A surface that mixes charged and aliphatic side chains poses a chemical problem: a binder must cover the nonpolar groups while compensating the polar ones for the water they lose. The site considered here, on the Arabidopsis thaliana BTB/POZ domain-containing protein At1g01640, is of this kind, and the binder is a nanobody. All structures, and all verdicts on whether a mutation helps, harms or leaves binding unchanged, come from computation rather than measurement.

Target sequence: MTEAEQKAAFLGGLVVSFKEQMHTDVLVKPGEEAPPIPTHKAVLAARSKVFRNMLDSDECKTSPEESITLPDLSHDELKSLLEFLYSGNLKAPYNQYRSLYLAADKYDISYLQDVCRNHFIASLSSRNVLDILELASIPCDTILKDAAINHIVKHMEEVVVPMKYETFVQRNPDLSVEITRAYLRETKAKAKDHGAPLNGNTRPRIW

Starting nanobody: QVQLVESGGALVQPGGSLRLSCAASGFTFSDYAMRWYRQAPGKEREWVAGISSSGSTISYEDSVKGRFTISRDDARNTVYLQMNSLKPEDTAVYYCAVKSYFGRYDYWGQGTQVTVSS

In silico complex, binder last:
């Protein structure tokens, strides 16, 4: 067993304490009518300064059951989030990644945001790239934004010819300008590689 | 009712500094990401900077990076934009905005005029 495998097995005891509800001291409620999930304050506070502040709030301390509510998550999404806080491994279905990505920014769980971002970058396609670009605008995620725009520029016809692009433009005129300017910069870079150059316009960022 | 009120815009010389403020009310300020946008005369509105609800994720448009600093004060429900080394091309009306993480609403302020000229 490698040292990395030994460390993972050692930390696995924390995951067991969550799954078997051993000595939990707080309830975490989803945004729907579903059973609260017993959790450990120490784990919540260690992984998120936002959760630490929620746990220190008068609302949590004065509640008879000591609870916090994450109103934007379903029960299954909340379970995935909490398991991640214990294990550091995201084992969620891919349809939860949008909500977990947004929750990671809202609750300041940077590693969860990185895991979700890397999934979105790896899954980029001409069919999903506009949705991913809109998603990145919510937390102002320039890493994901740049990856999405680079994909669009490389596959411009596939992305802009379908009617989905017209709807995207109506909702996101600023992003559509950014895409066009990024495409022009790429076209000028290709022309410069052939020795036929020329206009130095700097692309503005958007969001 | 959500309100965003920008202030601090002024006429300054190139190389000068300004600090813009945006006072927010009508929502739980600490739950939302905040953004600054600007619109120069005859141009489209463009994003300038953003700050997450926790304040730990901050991003800037490339032309302002290193010169502008966004910050937030949740106790005062206020977001700030510190603008240093101002250039004539920074002349614009500056707007703050809030975007819901899981909703579909965007709210904008009325804007504050920044003019950089000698």
């Amino acid at each position: 067993m490698t040292e990395a495998e030994q460390k993972a097995a050692f930390l696995g005891g924390l995951v067991v304490s969550f799954k078997e509800q051993m000595h939990t001291d707080v309830l975490v409620k989803p945004g729907e009518e579903a059973p609260p999930i017993p959790t450990h304050k120490a784990v919540l506070a260690a992984r998120s300064k936002v959760f630490r502040n929620m746990l220190d709030s008068d609302e949590c301390k004065t509640s008879p059951e000591e609870s916090i509510t994450l109103p934007d998550l379903s029960h299954d999404e909340l379970k995935s989030l909490l398991e991640f806080l214990y294990s550091g491994n995201l084992k969620a279905p891919y349809n939860q990644y949008r909500s977990l990505y947004l929750a990671a920014d809202k609750y300041d769980i940077s590693y969860l945001q990185d895991v979700c971002r890397n999934h979105f970058i790896a899954s980029l396609s001409s069919r999903n790239v506009l949705d991913i670009l809109e998603l990145a605008s919510i937390p102002c995620d320039t890493i994901l934004k740049d990856a999405a725009i680079n994909h669009i520029v490389k596959h411009m016809e596939e992305v802009v010819v379908p009617m989905k692009y017209e709807t995207f433009v109506q909702r996101n005129p600023d992003l559509s300008v950014e895409i066009t300017r990024a495409y022009l910069r790429e076209t000028k870079a290709k022309a410069k590689d052939h020795g036929a150059p020329l206009n130095g316009n700097t692309r503005p960022r958007i969001w | 009712q959500v309100q965003l009120v920008e202030s601090g815009g002024a006429l300054v010389q190139p190389g000068g500094s300004l600090r813009l403020s945006c006072a927010a009310s009508g929502f739980t300020f600490s739950d939302y990401a905040m953004r600054w946008y600007r619109q120069a005369p005859g141009k489209e509105r463009e994003w300038v900077a953003g700050i997450s609800s926790s304040g730990s994720t901050i991003s800037y448009e490339d032309s302002v990076k290193g010169r502008f600093t966004i910050s937030r004060d949740d106790a005062r429900n206020t977001v700030y934009l510190q603008m240093n080394s101002l250039k004539p091309e920074d002349t614009a009306v500056y707007y703050c905005a809030v975007k819901s993480y899981f909703g579909r609403y965007d709210y904008w302020g009325q804007g504050t005029q920044v003019t950089v000229s000698s």

Numbering is sequential along each chain, without an antibody scheme. Each round mutates the incumbent, the best design so far. The starting nanobody cannot be placed reliably on the target.

Round one combines Arg35→Leu in CDR1 with Phe102→Tyr in CDR3, and the calculation rates the result as poorly as the start. Neither design has a dependable binding mode to interpret, and the start is retained.

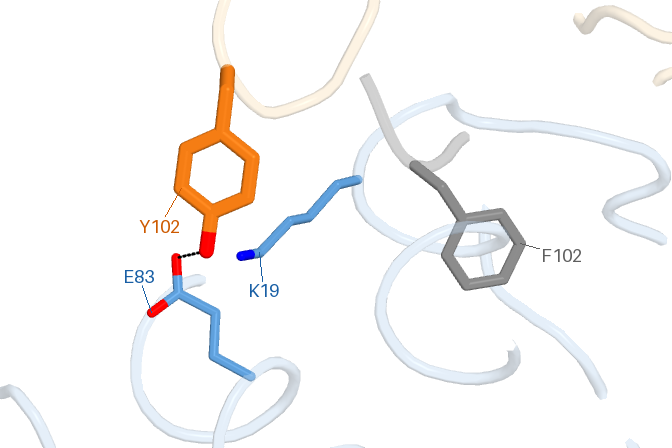
Phe102→Tyr is shown with target Lys19 and Glu83, the old binder overlaid on the new pose (old side chain gray, new orange, target residues blue). Throughout, dashed lines are the polar contacts of just the one model drawn; the text counts only contacts that most of the models share.

Round two introduces Val98→Ala and Lys99→Tyr in CDR3, giving what is expected to be a far stronger binder. The nanobody now adopts a defined pose, yet neither new residue touches the target consistently, so direct contacts do not explain the gain. Both mutations pass into the new incumbent.

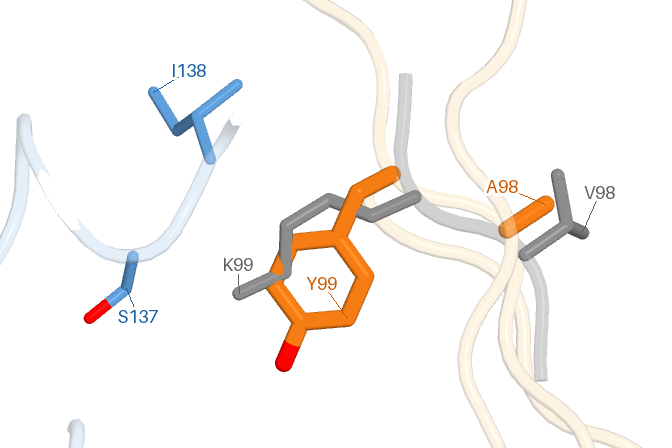
Lys99→Tyr and Val98→Ala are shown with target Ser137 and Ile138.

In round three, Ala33→Ser in CDR1, Ser56→Asn in CDR2 and Tyr99→Lys leave predicted affinity about the same. Where binder Ala33 grazes target Ile138, serine hydrogen-bonds to its backbone, and the restored lysine also rests against Ile138. The asparagine keeps the hydrogen bond to target Asp108 and adds packing. However, binder Arg35 loses its packing against target Cys140, which may offset these additions. The incumbent stands.

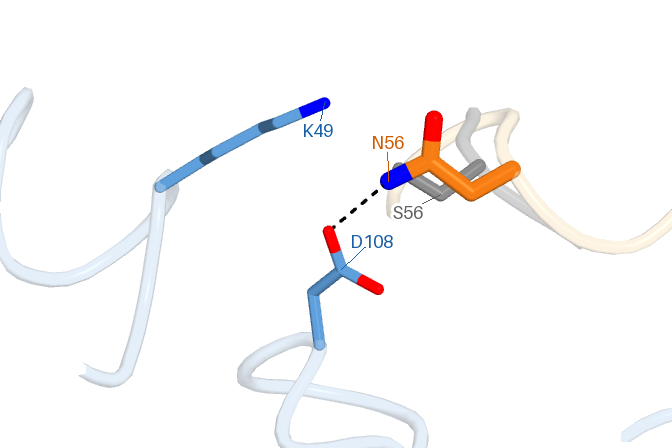
Ser56→Asn is shown with target Lys49 and Asp108.

Round four, Asp31→Tyr in CDR1, is expected to reduce affinity sharply and is discarded. The aspartate lightly touches target Lys106, whereas the tyrosine variant has no reliable pose. A small anion plausibly suits the neighborhood of that lysine better than a bulky, neutral ring.

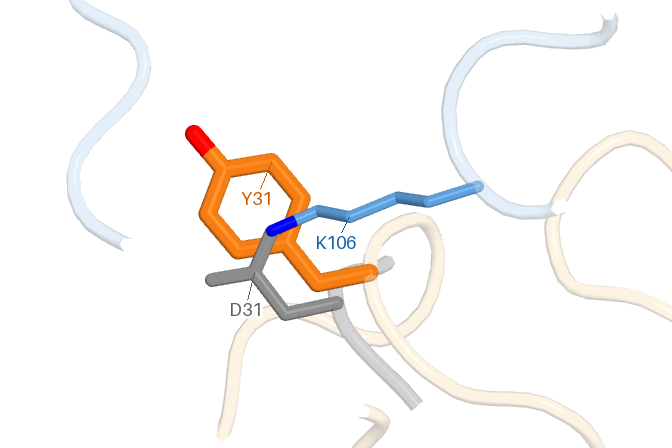
Asp31→Tyr is shown with target Lys106.

Round five pairs Tyr32→Trp with Ala33→Val in CDR1 and is favored by the calculation, becoming the incumbent. Neither aromatic residue at binder position 32 engages the target steadily, and valine, like alanine, only brushes target Ile138. Binder Tyr101 even loses its packing on that isoleucine. The contacts leave the improvement unexplained, although larger side chains might brace the loop.

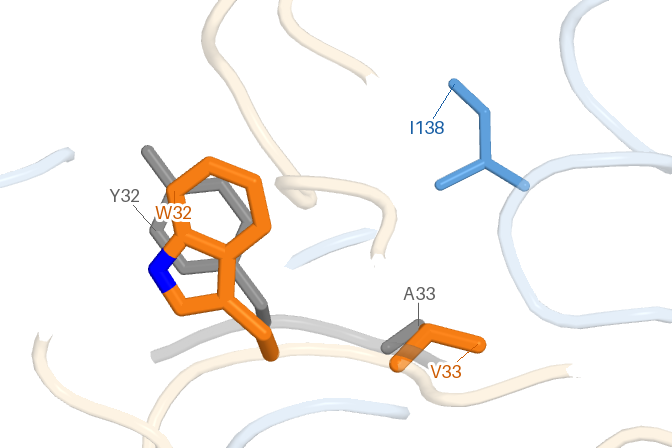
Ala33→Val and Tyr32→Trp are shown with target Ile138.

Round six makes Ser54→His and Ser59→Met in CDR2 together with Tyr101→Ile and Phe102→Arg in CDR3; a far weaker binder is expected. In the incumbent, Ser54 skims target Val50, Lys106 and Asp108, and Ser59 hydrogen-bonds to the backbone of target Cys140. Binder Tyr101 lies against target Leu102, Asp105 and Lys106 and hydrogen-bonds to that aspartate, while binder Phe102 covers target Asp72, Ser99, Leu102 and Ala103. The variant lacks a credible pose and is dropped. Losing both rings is a likely cause, but no mutation is isolated.

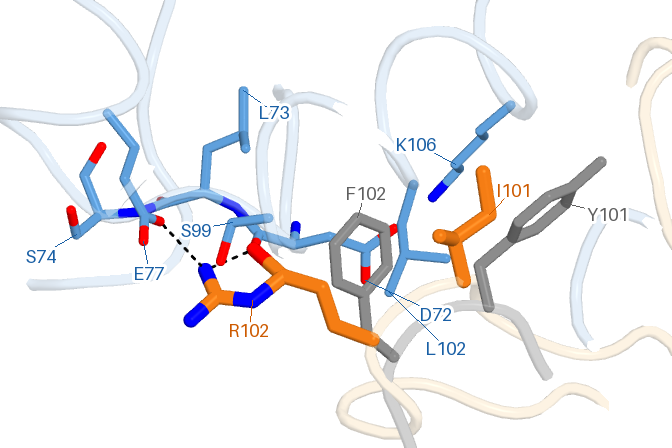
Phe102→Arg and Tyr101→Ile are shown with target Asp72, Leu73, Ser74, Glu77, Ser99, Leu102 and Lys106.

Round seven, comprising Trp32→Tyr, Val33→Gly and Tyr99→Lys, is disfavored by the calculation and is not kept. Contacts are nevertheless gained: binder Lys99 and Tyr101 pack against target Ile138, and binder Asp31 forms a salt bridge with target Lys106. Glycine gives up valine's light touch on the isoleucine and may loosen CDR1, but the contacts alone do not account for the decline.

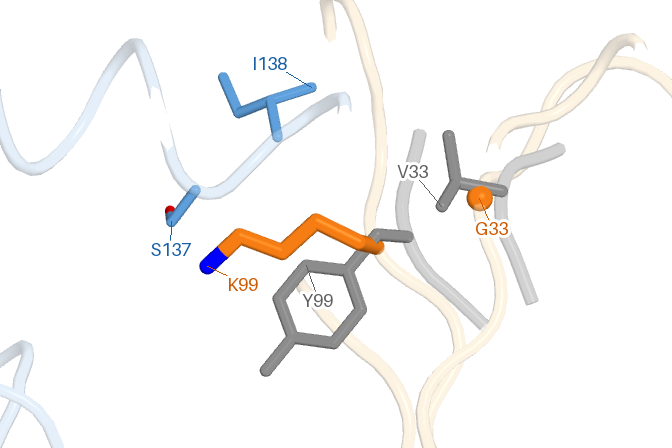
Tyr99→Lys and Val33→Gly are shown with target Ser137 and Ile138.

In round eight, the CDR3 mutations Tyr99→Lys, Gly103→Glu, Arg104→Gly and Tyr105→Phe are expected to enhance affinity slightly. Unlike the tyrosine it replaces, the lysine packs against target Ile138, presumably through its methylene groups. The other positions have no persistent target contact before or after. All four mutations are carried forward, and the credit cannot be divided.

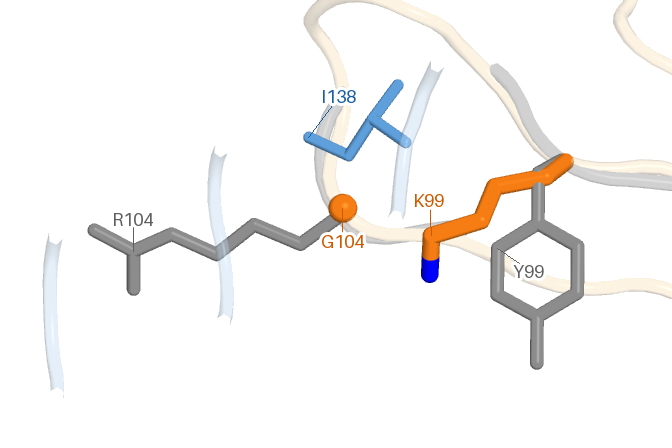
Tyr99→Lys and Arg104→Gly are shown with target Ile138.

Round nine joins Trp32→Tyr to Ser56→Lys, and the product is expected to be a slightly weaker binder. The incumbent's Ser56 hydrogen-bonds to target Lys49 and Asp108; lysine merely leans on the aspartate, as binder Ser54 now does too. Binder position 32 remains disengaged. The lost hydrogen bonds may explain the small penalty, and the incumbent is unchanged.

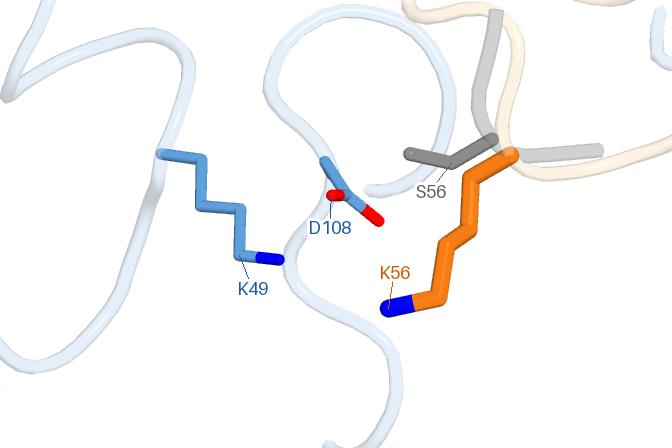
Ser56→Lys is shown with target Lys49 and Asp108.

Round ten tests Arg35→Tyr with Ser52→Leu in CDR2, a pair strongly disfavored by the calculation. Binder Arg35 hydrogen-bonds to the backbone of target Ser137 and Ile138 and rests on Cys140, while binder Ser52 just reaches target Asp105. Tyrosine probably cannot replace the arginine's array of donors, and leucine may crowd the interface. The variant has no trustworthy pose and is set aside.

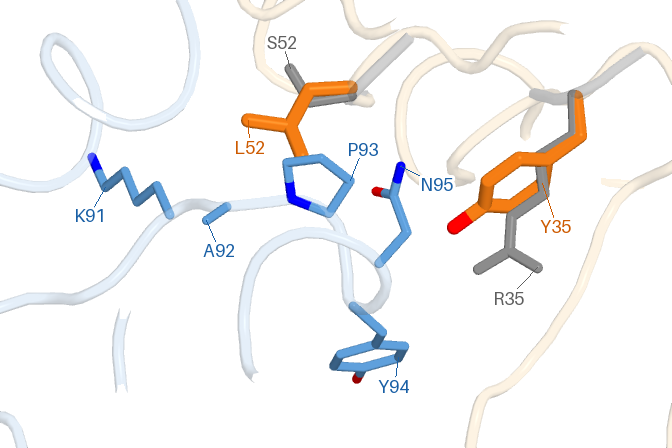
Arg35→Tyr and Ser52→Leu are shown with target Lys91, Ala92, Pro93, Tyr94 and Asn95, the old binder overlaid on the new pose.

Round eleven changes only Glu103→Ser in CDR3, which is expected to enhance affinity and is adopted. Neither side chain holds a steady target contact, so the effect appears indirect. Removing a negative charge may help because the neighboring binder Phe102 sits against target Asp72, though this is conjecture.

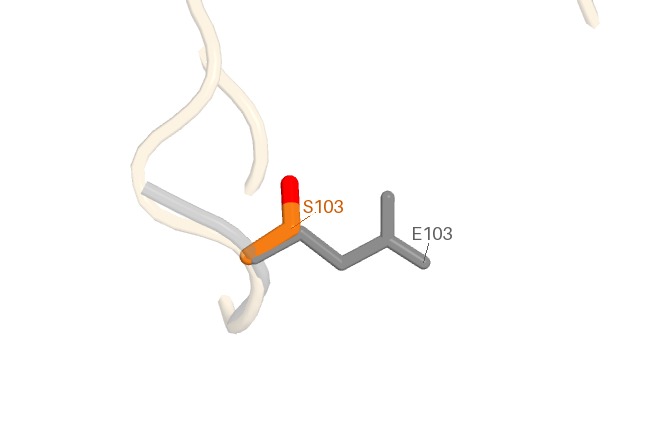
Glu103→Ser is shown, with no target residue near enough to draw.

Round twelve combines Arg35→Tyr with Ser100→Met in CDR3, and a much weaker binder is expected. The nanobody again loses its defined pose, and with it the arginine's bonds to the target backbone and the serine's glancing contact with target Ile138. The incumbent is retained. The parallel with round ten implicates the arginine, although it is never mutated alone.

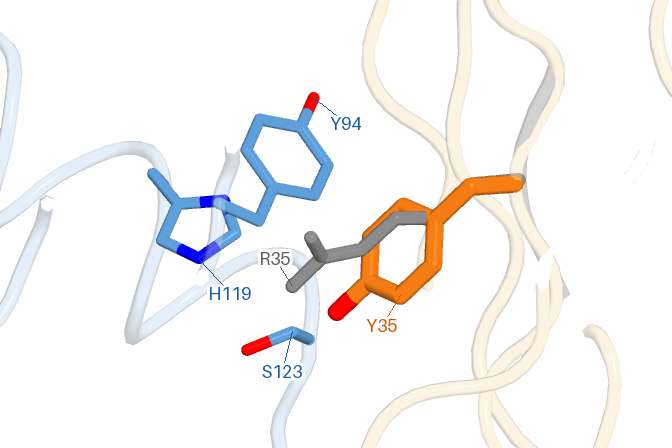
Arg35→Tyr is shown with target Tyr94, His119 and Ser123, the old binder overlaid on the new pose.

In round thirteen, Trp32→Tyr, Ser103→Glu and Phe105→Tyr are expected to reduce affinity slightly and are not adopted. None of these positions contacts the target steadily in either design, leaving the cause open, but the direction agrees with the earlier preference for serine over glutamate.

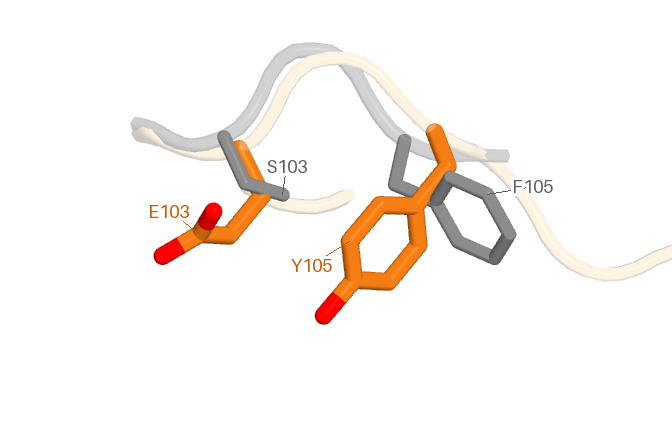
Ser103→Glu and Phe105→Tyr are shown, with no target residue near enough to draw.

Round fourteen isolates Trp32→Tyr, to which the calculation is essentially indifferent, so tryptophan stays. Neither ring makes lasting contact with the target. This suggests that Ala33→Val matters more in round five, and Ser56→Lys in round nine, although the sequence backgrounds differ.

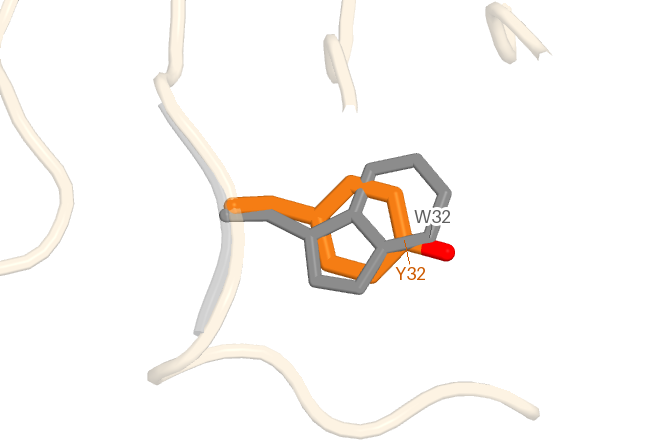
Trp32→Tyr is shown, with no target residue near enough to draw.

The best design overall is that of round eleven, expected to be a far stronger binder than the start and modelled with a confident interface. It carries Tyr32→Trp, Ala33→Val, Val98→Ala, Gly103→Ser, Arg104→Gly and Tyr105→Phe, with position 99 back to lysine.

Final nanobody: QVQLVESGGALVQPGGSLRLSCAASGFTFSDWVMRWYRQAPGKEREWVAGISSSGSTISYEDSVKGRFTISRDDARNTVYLQMNSLKPEDTAVYYCAAKSYFSGFDYWGQGTQVTVSS

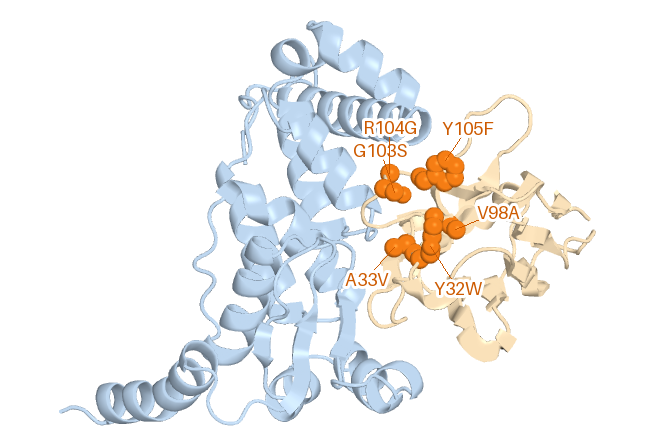
The final complex is shown with the target pale blue, the binder pale orange and side chains that differ from the start as orange spheres.

The predictions favor a binder that combines aromatic packing with well-placed hydrogen bonds. Binder Tyr101 and Phe102 cover the helical surface around target Leu102, the tyrosine also bonding to target Asp105. Binder Arg35 offers a long donor to the backbone of target Ser137 and Ile138, and binder Lys99 packs on that isoleucine. In CDR2, the small hydroxyl residues Ser53 and Ser59 bond to the backbone of target Lys106 and Cys140 respectively, and binder Ser56 and Thr57 to target Asp108 and Asp105. Binder Asp31 lies against target Lys106. Framework residues Trp47 and Glu44 pack on target Cys140 and Val177, and framework Glu46 forms a salt bridge with target Arg181, though these go untested.

All these contacting side chains are already present in the starting sequence, so the predicted gains seem to come from supporting positions, where serine is preferred to glutamate at binder position 103 and valine is probably preferred at 33. The calculations argue against tyrosine at binder position 31 and, on the evidence of combined mutations, against replacing Arg35, removing the rings at 101 and 102, or exchanging the CDR2 serines for bulky residues.